Side-chain substitutions in a nanobody against an HxlR family regulator

Our target was an HxlR family transcriptional regulator from the Terrabacteria group: MTGRWGALIIAALVPGPVRFSGLHRQIGGISQKMLSQYLKSLVRYGLVERLVEPTVPPQVTYRLTPLGRSLAEQLCALLGWFGANTAELEAARQRHDATDSPSR

Our starting nanobody, numbered sequentially along its chain, was: QVQLVESGGGLVQPGGSLRLSCAASGFILSKYLTTWVRQAPGKGPEWIAHIDTDGKTNRTDSTKGRFTISRDNAKNTLYLQMTSLKPEDTALYYCAKIDEKGGDDGDTYRGPGTQVTVSS

This is the structural model for those sequences.
Amino acid sequence: MTGRWGALIIAALVPGPVRFSGLHRQIGGISQKMLSQYLKSLVRYGLVERLVEPTVPPQVTYRLTPLGRSLAEQLCALLGWFGANTAELEAARQRHDATDSPSR
Amino acid sequence: QVQLVESGGGLVQPGGSLRLSCAASGFILSKYLTTWVRQAPGKGPEWIAHIDTDGKTNRTDSTKGRFTISRDNAKNTLYLQMTSLKPEDTALYYCAKIDEKGGDDGDTYRGPGTQVTVSS
């Protein structure tokens, strides 16, 4: 439900409601089948709401529920943490990898 | 093999009531967004009401609460209960099955419709 695609879908909905084709276009690499499956799951768990417009044919857009928006805030904070700490994480990896070399 | 067949229309006097039925076959009605639409002679189609997969409904303000959509999952049938009918309600009424992607982003299937004529 909340794997890589779930997080990307939630992030894409932060600015506002988006149609299926808009989400498919914004999220590179996701298939229509996969997007459909994840949207159904997000709606089922109350993180995303289907909005049905009063048109013929009815148009469907997706938006975050209040719960989905609170999750989006946590996901954005997590991504921010990684962004802010990328240099430190890489430096630590480089120090660790240097211990496999006996030269200092 | 997807089919939607509407029934229950006919001639009715002003103030009368009708219940329209939309019998679905070839798919499970409750897994789709489904809607009632009407089209009067010489006018474009008008959205009347819809019911989503979770049972949540919405209806047009233009009928001022006189029309109610419902679904019987055991009979795989969508209904439109119409009350206090007026001559301006005269139209072809049809139901439609809407892809989860929505009308512009996915396939939409409609039935042939049932005629409602409100006249004294």

All the structures and binding effects here were computed rather than measured.

We began with L33Y in the binder's CDR1, where leucine rested against target V52 and P58. On a quick pass, the model suggested that this hurt binding badly. No reliable pose emerged, perhaps because tyrosine was too bulky for the space, so the starting sequence remained our working design.

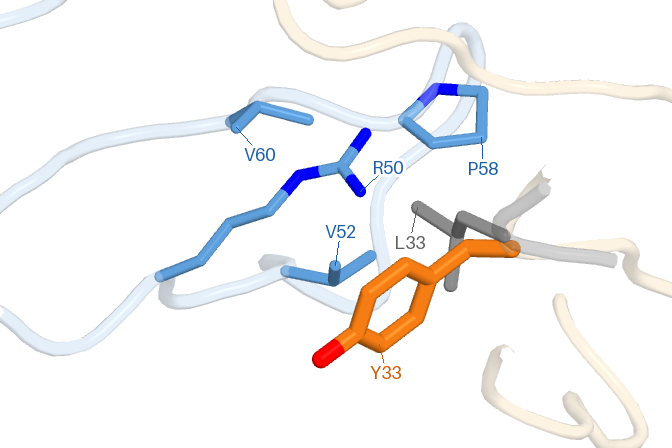
L33Y is shown near target V52 and P58, with the old side chain gray, the new one orange and target residues blue. The close-ups each come from a single predicted structure, whose polar contacts are dashed; only those that persist from model to model count as bonds in the text.

Next came H50V+D104W+D105F. Binder H50 touched target V52, while D104 bonded to target R19 and Q59, and D105 to target F20 and S21. With these substitutions, predicted binding appeared greatly diminished. The model could not place the variant confidently, and no single substitution could be blamed.

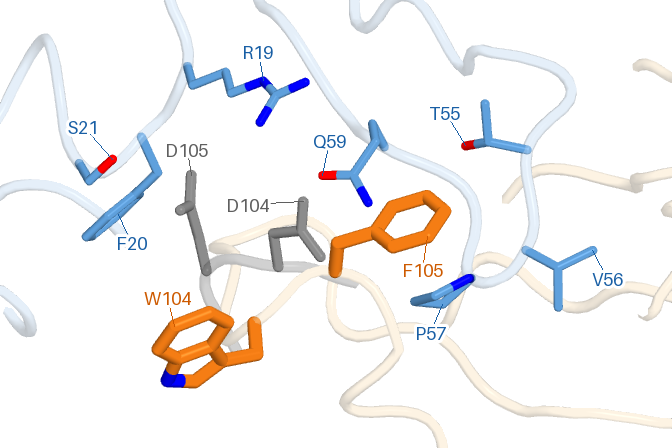
D104W+D105F is laid onto the earlier pose near target R19, F20, S21 and Q59.

K101D reversed the charge of a CDR3 residue lying against target F20. The modelled interaction was essentially undisturbed, and we kept lysine. Aspartate only grazed target F20, Q32 and S36, and nearby hydrogen bonds disappeared, so the contacts did not explain the tolerance.

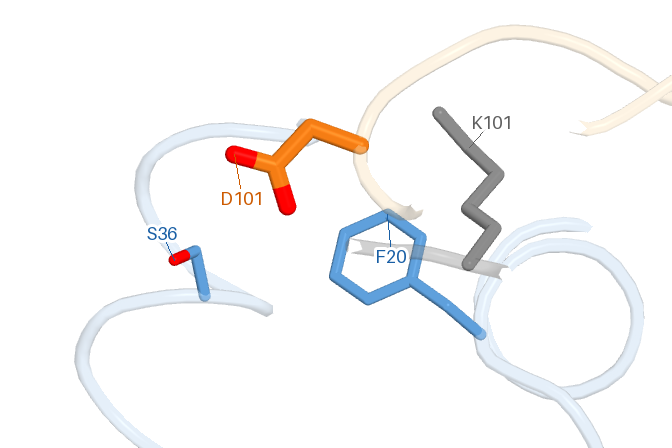
K101D is shown near target F20 and S36, with the old binder laid onto the new pose.

H50I replaced the CDR2 histidine that touched target V52. The computed verdict was an impaired binder. There was no dependable pose, but a purely hydrophobic side chain apparently could not stand in for histidine.

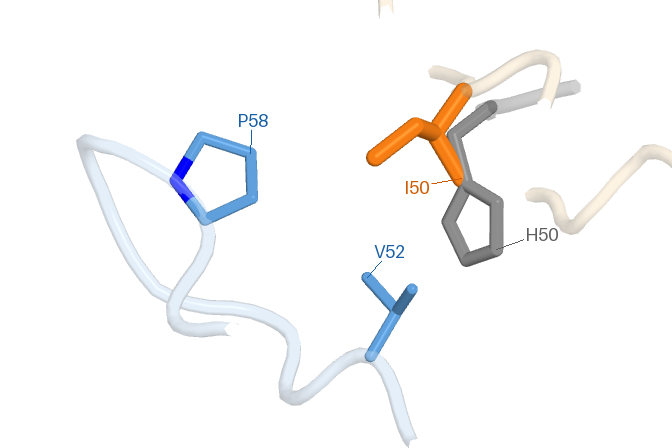
H50I is shown beside target V52 and P58.

I98L+E100D+K101Y changed CDR3, where I98 touched target P58, E100 bonded to target S36, K40 and R50, and K101 met target F20. The set was expected to leave binding about as it was, and was not kept. The new leucine reached target V60, the aspartate paired with target R50, and the tyrosine leaned on target S36, so gains may have balanced losses.

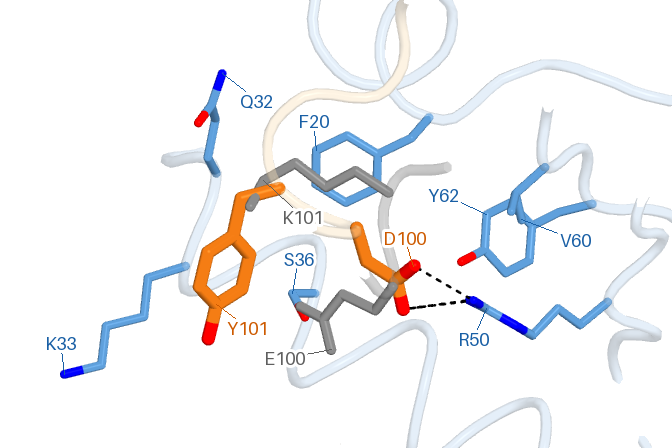
E100D+K101Y is shown with target F20, S36, R50 and Y62.

D52K altered the binder aspartate that formed a salt bridge with target R50. By the model's account, it likely diminished binding severely. No credible pose remained, plausibly because an attractive charge pair had become a repulsive one.

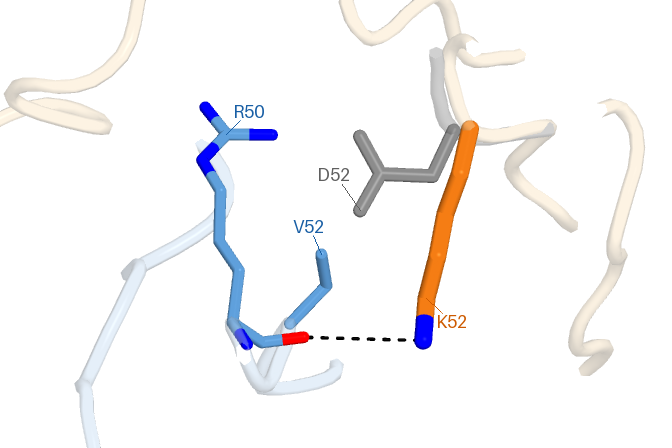
D52K is shown beside target R50 and V52.

H50Y+D52A+I98L replaced binder residues contacting target V52, R50 and P58, respectively. In the prediction, this seemed to hurt binding greatly. The pose was uncertain; removing the salt bridge was one plausible cause, although its effect was not isolated.

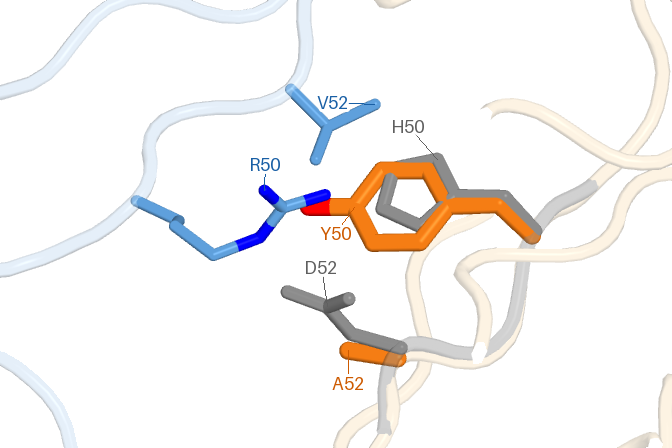
H50Y+D52A is laid onto the earlier pose near target R50 and V52.

H50A+D52G+G103L shortened the binder side chains facing target V52 and R50, and replaced a glycine whose backbone bonded to that of target P58. Modelled binding appeared sharply reduced. With no trustworthy pose, we could not separate lost CDR2 contacts from possible strain in CDR3.

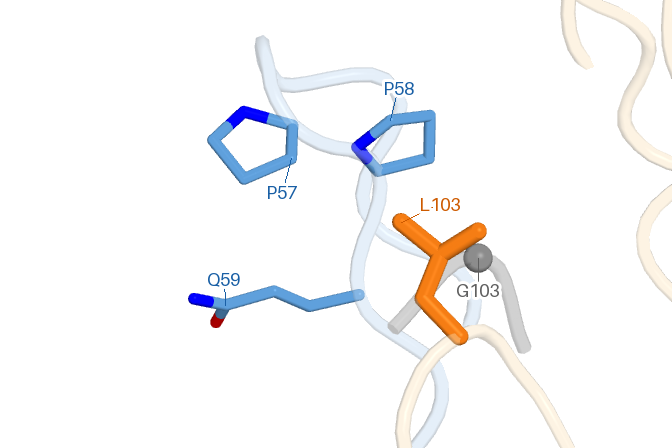
G103L is shown near target P57, P58 and Q59.

K101H+D104N+D105N replaced the lysine on target F20, the aspartate bonded to target R19 and Q59, and the aspartate bonded to target F20 and S21. The predicted interaction was reinforced, and this became the working design. Binder H101 kept the contact with target F20 and hydrogen-bonded to target S36 and Y62. The asparagines simply rested against target Q59 and F20. The salt bridge to target R19 thus looked dispensable, although this variant alone could not tell us which substitution helped.

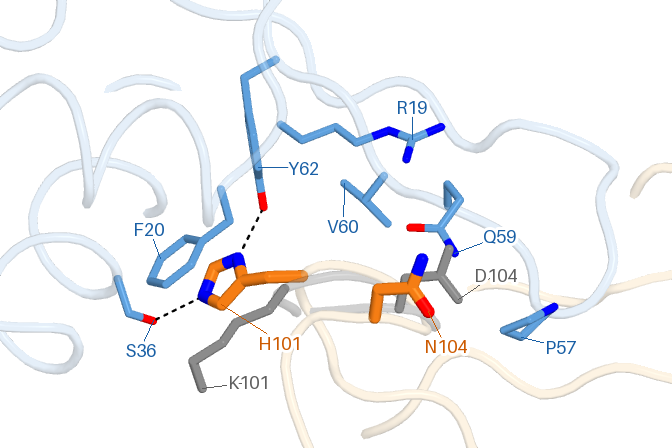
K101H+D104N is shown with target R19, F20, S36, Q59 and Y62.

On that background, L33W+H50F+N104F put aromatic side chains where binder L33 and H50 touched target V52 and N104 touched target Q59. The computed verdict was a badly impaired binder. No convincing pose was found, and crowding around target V52 was one possible reason.

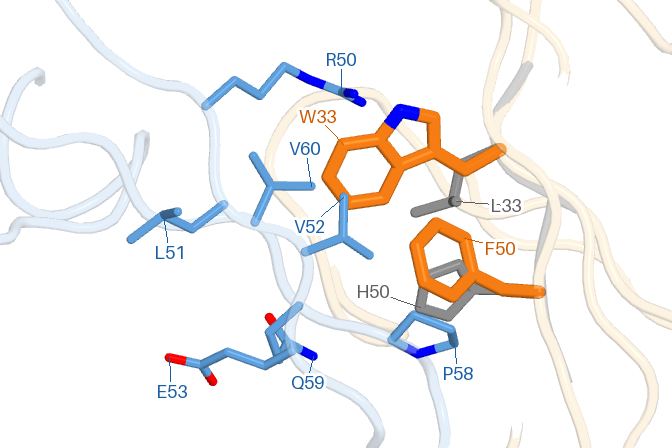
L33W+H50F is laid onto the earlier pose near target R50, V52 and P58.

H101K restored lysine in place of the histidine bonded to target S36 and Y62. It was expected to leave binding roughly unchanged, and histidine stayed. Lysine retained only the contact with target F20, which suggested that the earlier gain owed more to the pair of asparagines than to histidine's hydrogen bonds.

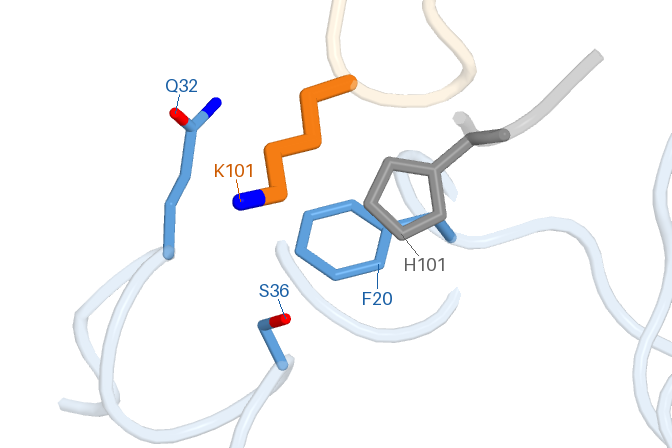
H101K is shown near target F20, Q32 and S36, with the old binder laid onto the new pose.

L33I exchanged a leucine, now touching only target V52, for its isomer. According to the model, this likely enhanced binding, and we carried it forward. Isoleucine reached both V52 and P58 on the target. Branching closer to the backbone probably fitted this hydrophobic patch better without adding bulk.

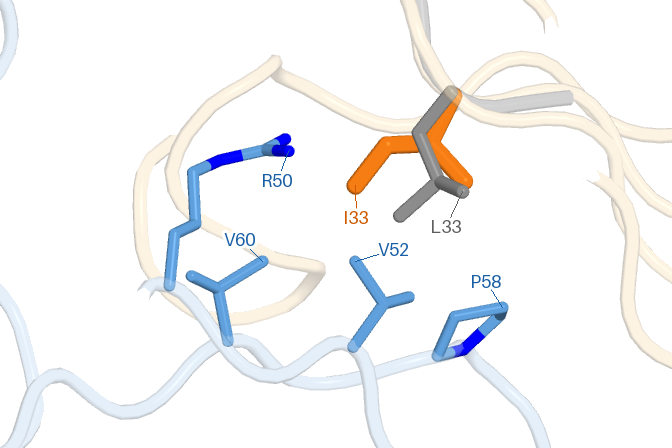
L33I is shown with target R50, V52, P58 and V60.

I98V+H101M+G103I altered the binder's I98 and G103, both contacting target P58, and the histidine on target F20, S36 and Y62. In the model, this seemed to hurt binding considerably. Valine still touched target P58, but methionine kept only target F20, and the backbone bond from position 103 vanished. The loop may have needed glycine's flexibility, though the other substitutions could also have contributed.

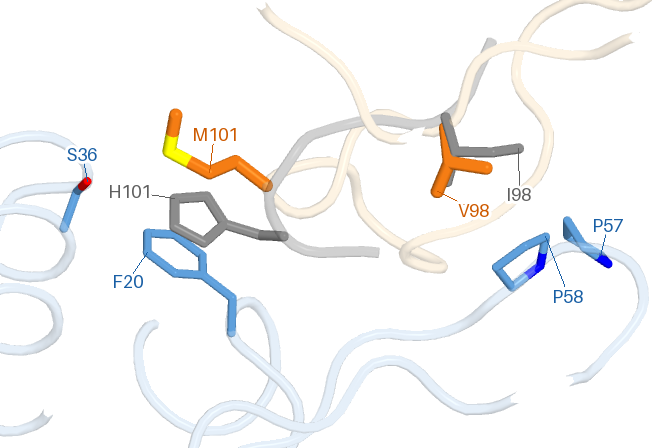
I98V+H101M is shown near target F20, S36 and P58, with the old binder laid onto the new pose.

H50V, this time alone, replaced the histidine against target V52. Predicted binding appeared diminished. Yet valine touched both V52 and P58 on the target, so the contacts did not explain the loss. As with isoleucine here, histidine's shape or polarity may have been missed.

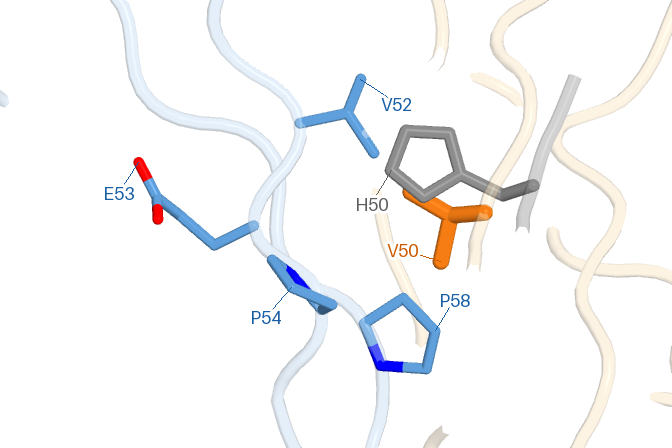
H50V is shown with target V52, P54 and P58.

I33L+H101Y+G102L changed the isoleucine on target V52 and P58, the histidine bonded to target S36 and Y62, and a glycine that skimmed target P58 through V60. The modelled interaction was severely undermined. Tyrosine made broad contacts, including target L39, K40 and R50, but binder positions 33 and 103 lost their hold on target P58. The new packing apparently did not compensate.

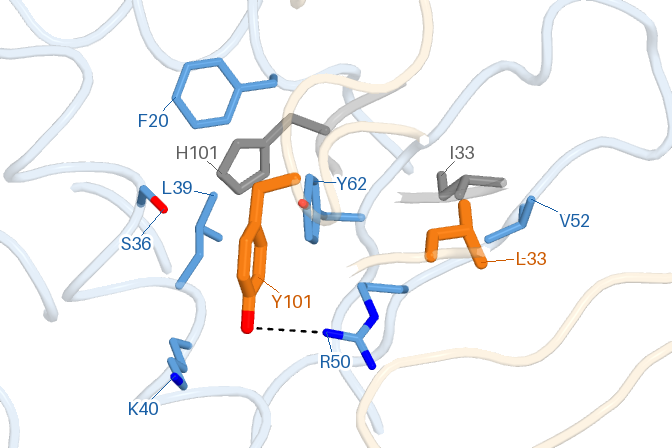
I33L+H101Y is shown with target F20, K40, R50, V52 and Y62.

H101Y alone then replaced the histidine bonded to target S36 and Y62. It was expected to weaken binding greatly. Tyrosine lay against target F20 and S36 without those bonds, and binder N105 lost target F20. Since lysine had shed the same bonds harmlessly, the larger ring probably fitted poorly in this version of the loop, despite being tolerated earlier alongside I98L+E100D.

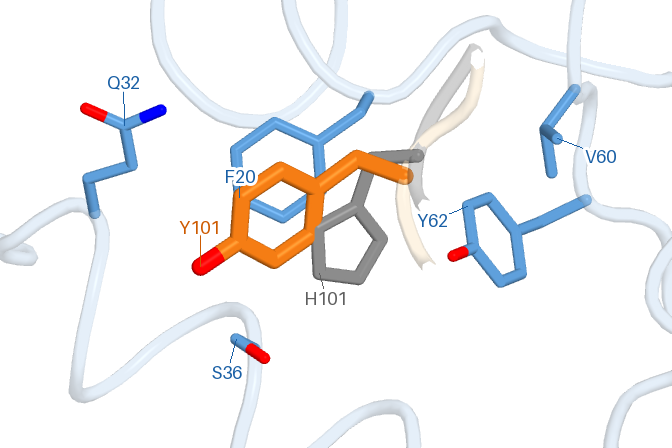
H101Y is shown near target F20, S36 and Y62.

H101Y+N104D+N105D replaced that histidine again and restored aspartates where the asparagines contacted target Q59 and F20. From what the model said, this likely diminished binding a great deal. Binder D104 regained its salt bridge to target R19, but D105 found no stable partner and tyrosine again lacked histidine's bonds. The restored charges apparently could not offset the tyrosine.

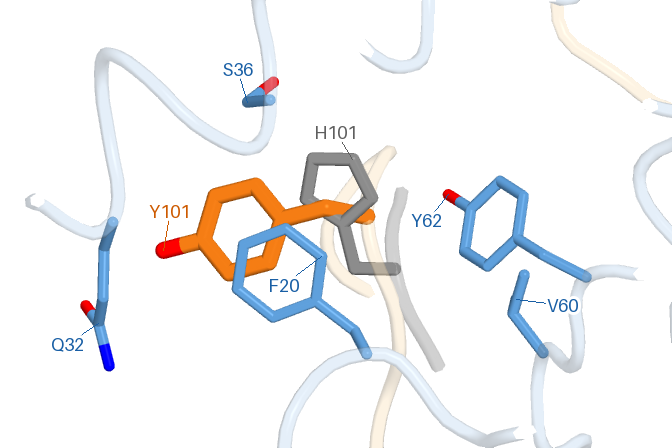
H101Y is shown with target F20, Q32, S36, V60 and Y62.

E100H replaced the binder glutamate that had a salt bridge to target K40 and a backbone hydrogen bond to target R50. In the prediction, it seemed to help binding, and it joined the working design. Histidine kept the backbone bond, lay against both target residues and added a hydrogen bond to R50. A polar ring may have suited these long side chains better than a charge pair did.

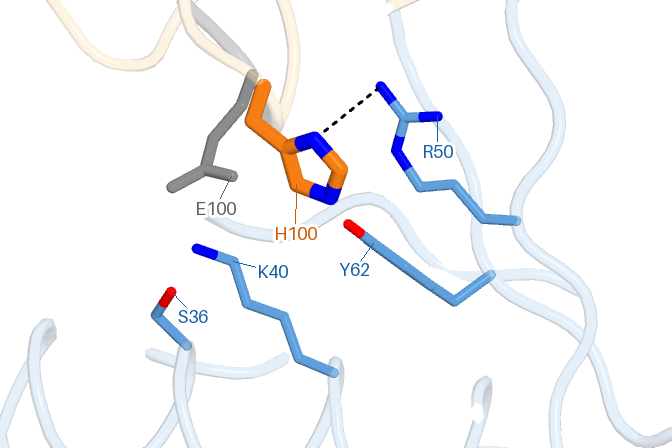
E100H is shown with target S36, K40, R50 and Y62.

The best design overall carried L33I+E100H+H101 in place of K101, together with D104N+D105N. It was predicted to bind far better than the start, with moderate confidence in the modelled interface. Its sequence was: QVQLVESGGGLVQPGGSLRLSCAASGFILSKYITTWVRQAPGKGPEWIAHIDTDGKTNRTDSTKGRFTISRDNAKNTLYLQMTSLKPEDTALYYCAKIDHHGGNNGDTYRGPGTQVTVSS

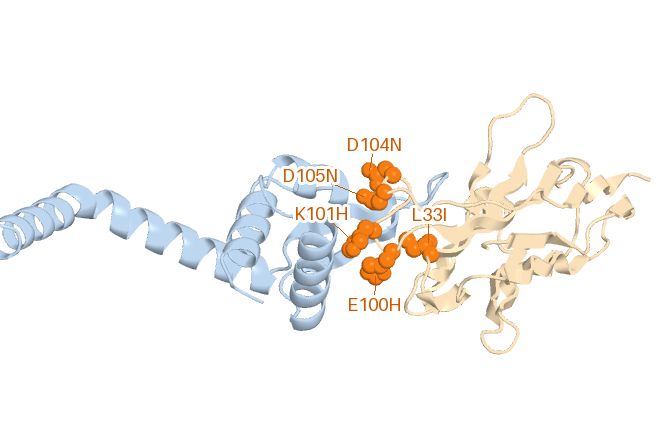
The whole final complex is shown with the target pale blue, the binder pale orange and the side chains that differ from the start as orange spheres.

So what did this target want from a binder? The predictions favored close hydrophobic packing along target V52 through P58. Binder I33, T35 and I98 gathered around target P58, while framework V37, P45 and W47, which were never varied, covered target P54 through V56. Position 33 did best with isoleucine, position 50 with histidine, and position 52 with an aspartate facing target R50.

In CDR3, the predictions favored polar, largely neutral side chains: histidine at 100 against target K40 and R50, histidine or lysine at 101 against target F20, and asparagines together at 104 and 105. They argued against tyrosine at 33, branched aliphatic residues at 50, a positive charge at 52, and tyrosine at 101 in the asparagine-bearing loop. More tentatively, since these were changed only in combinations, they favored keeping the glycines at 102 and 103, with the latter's backbone bonded to target P58.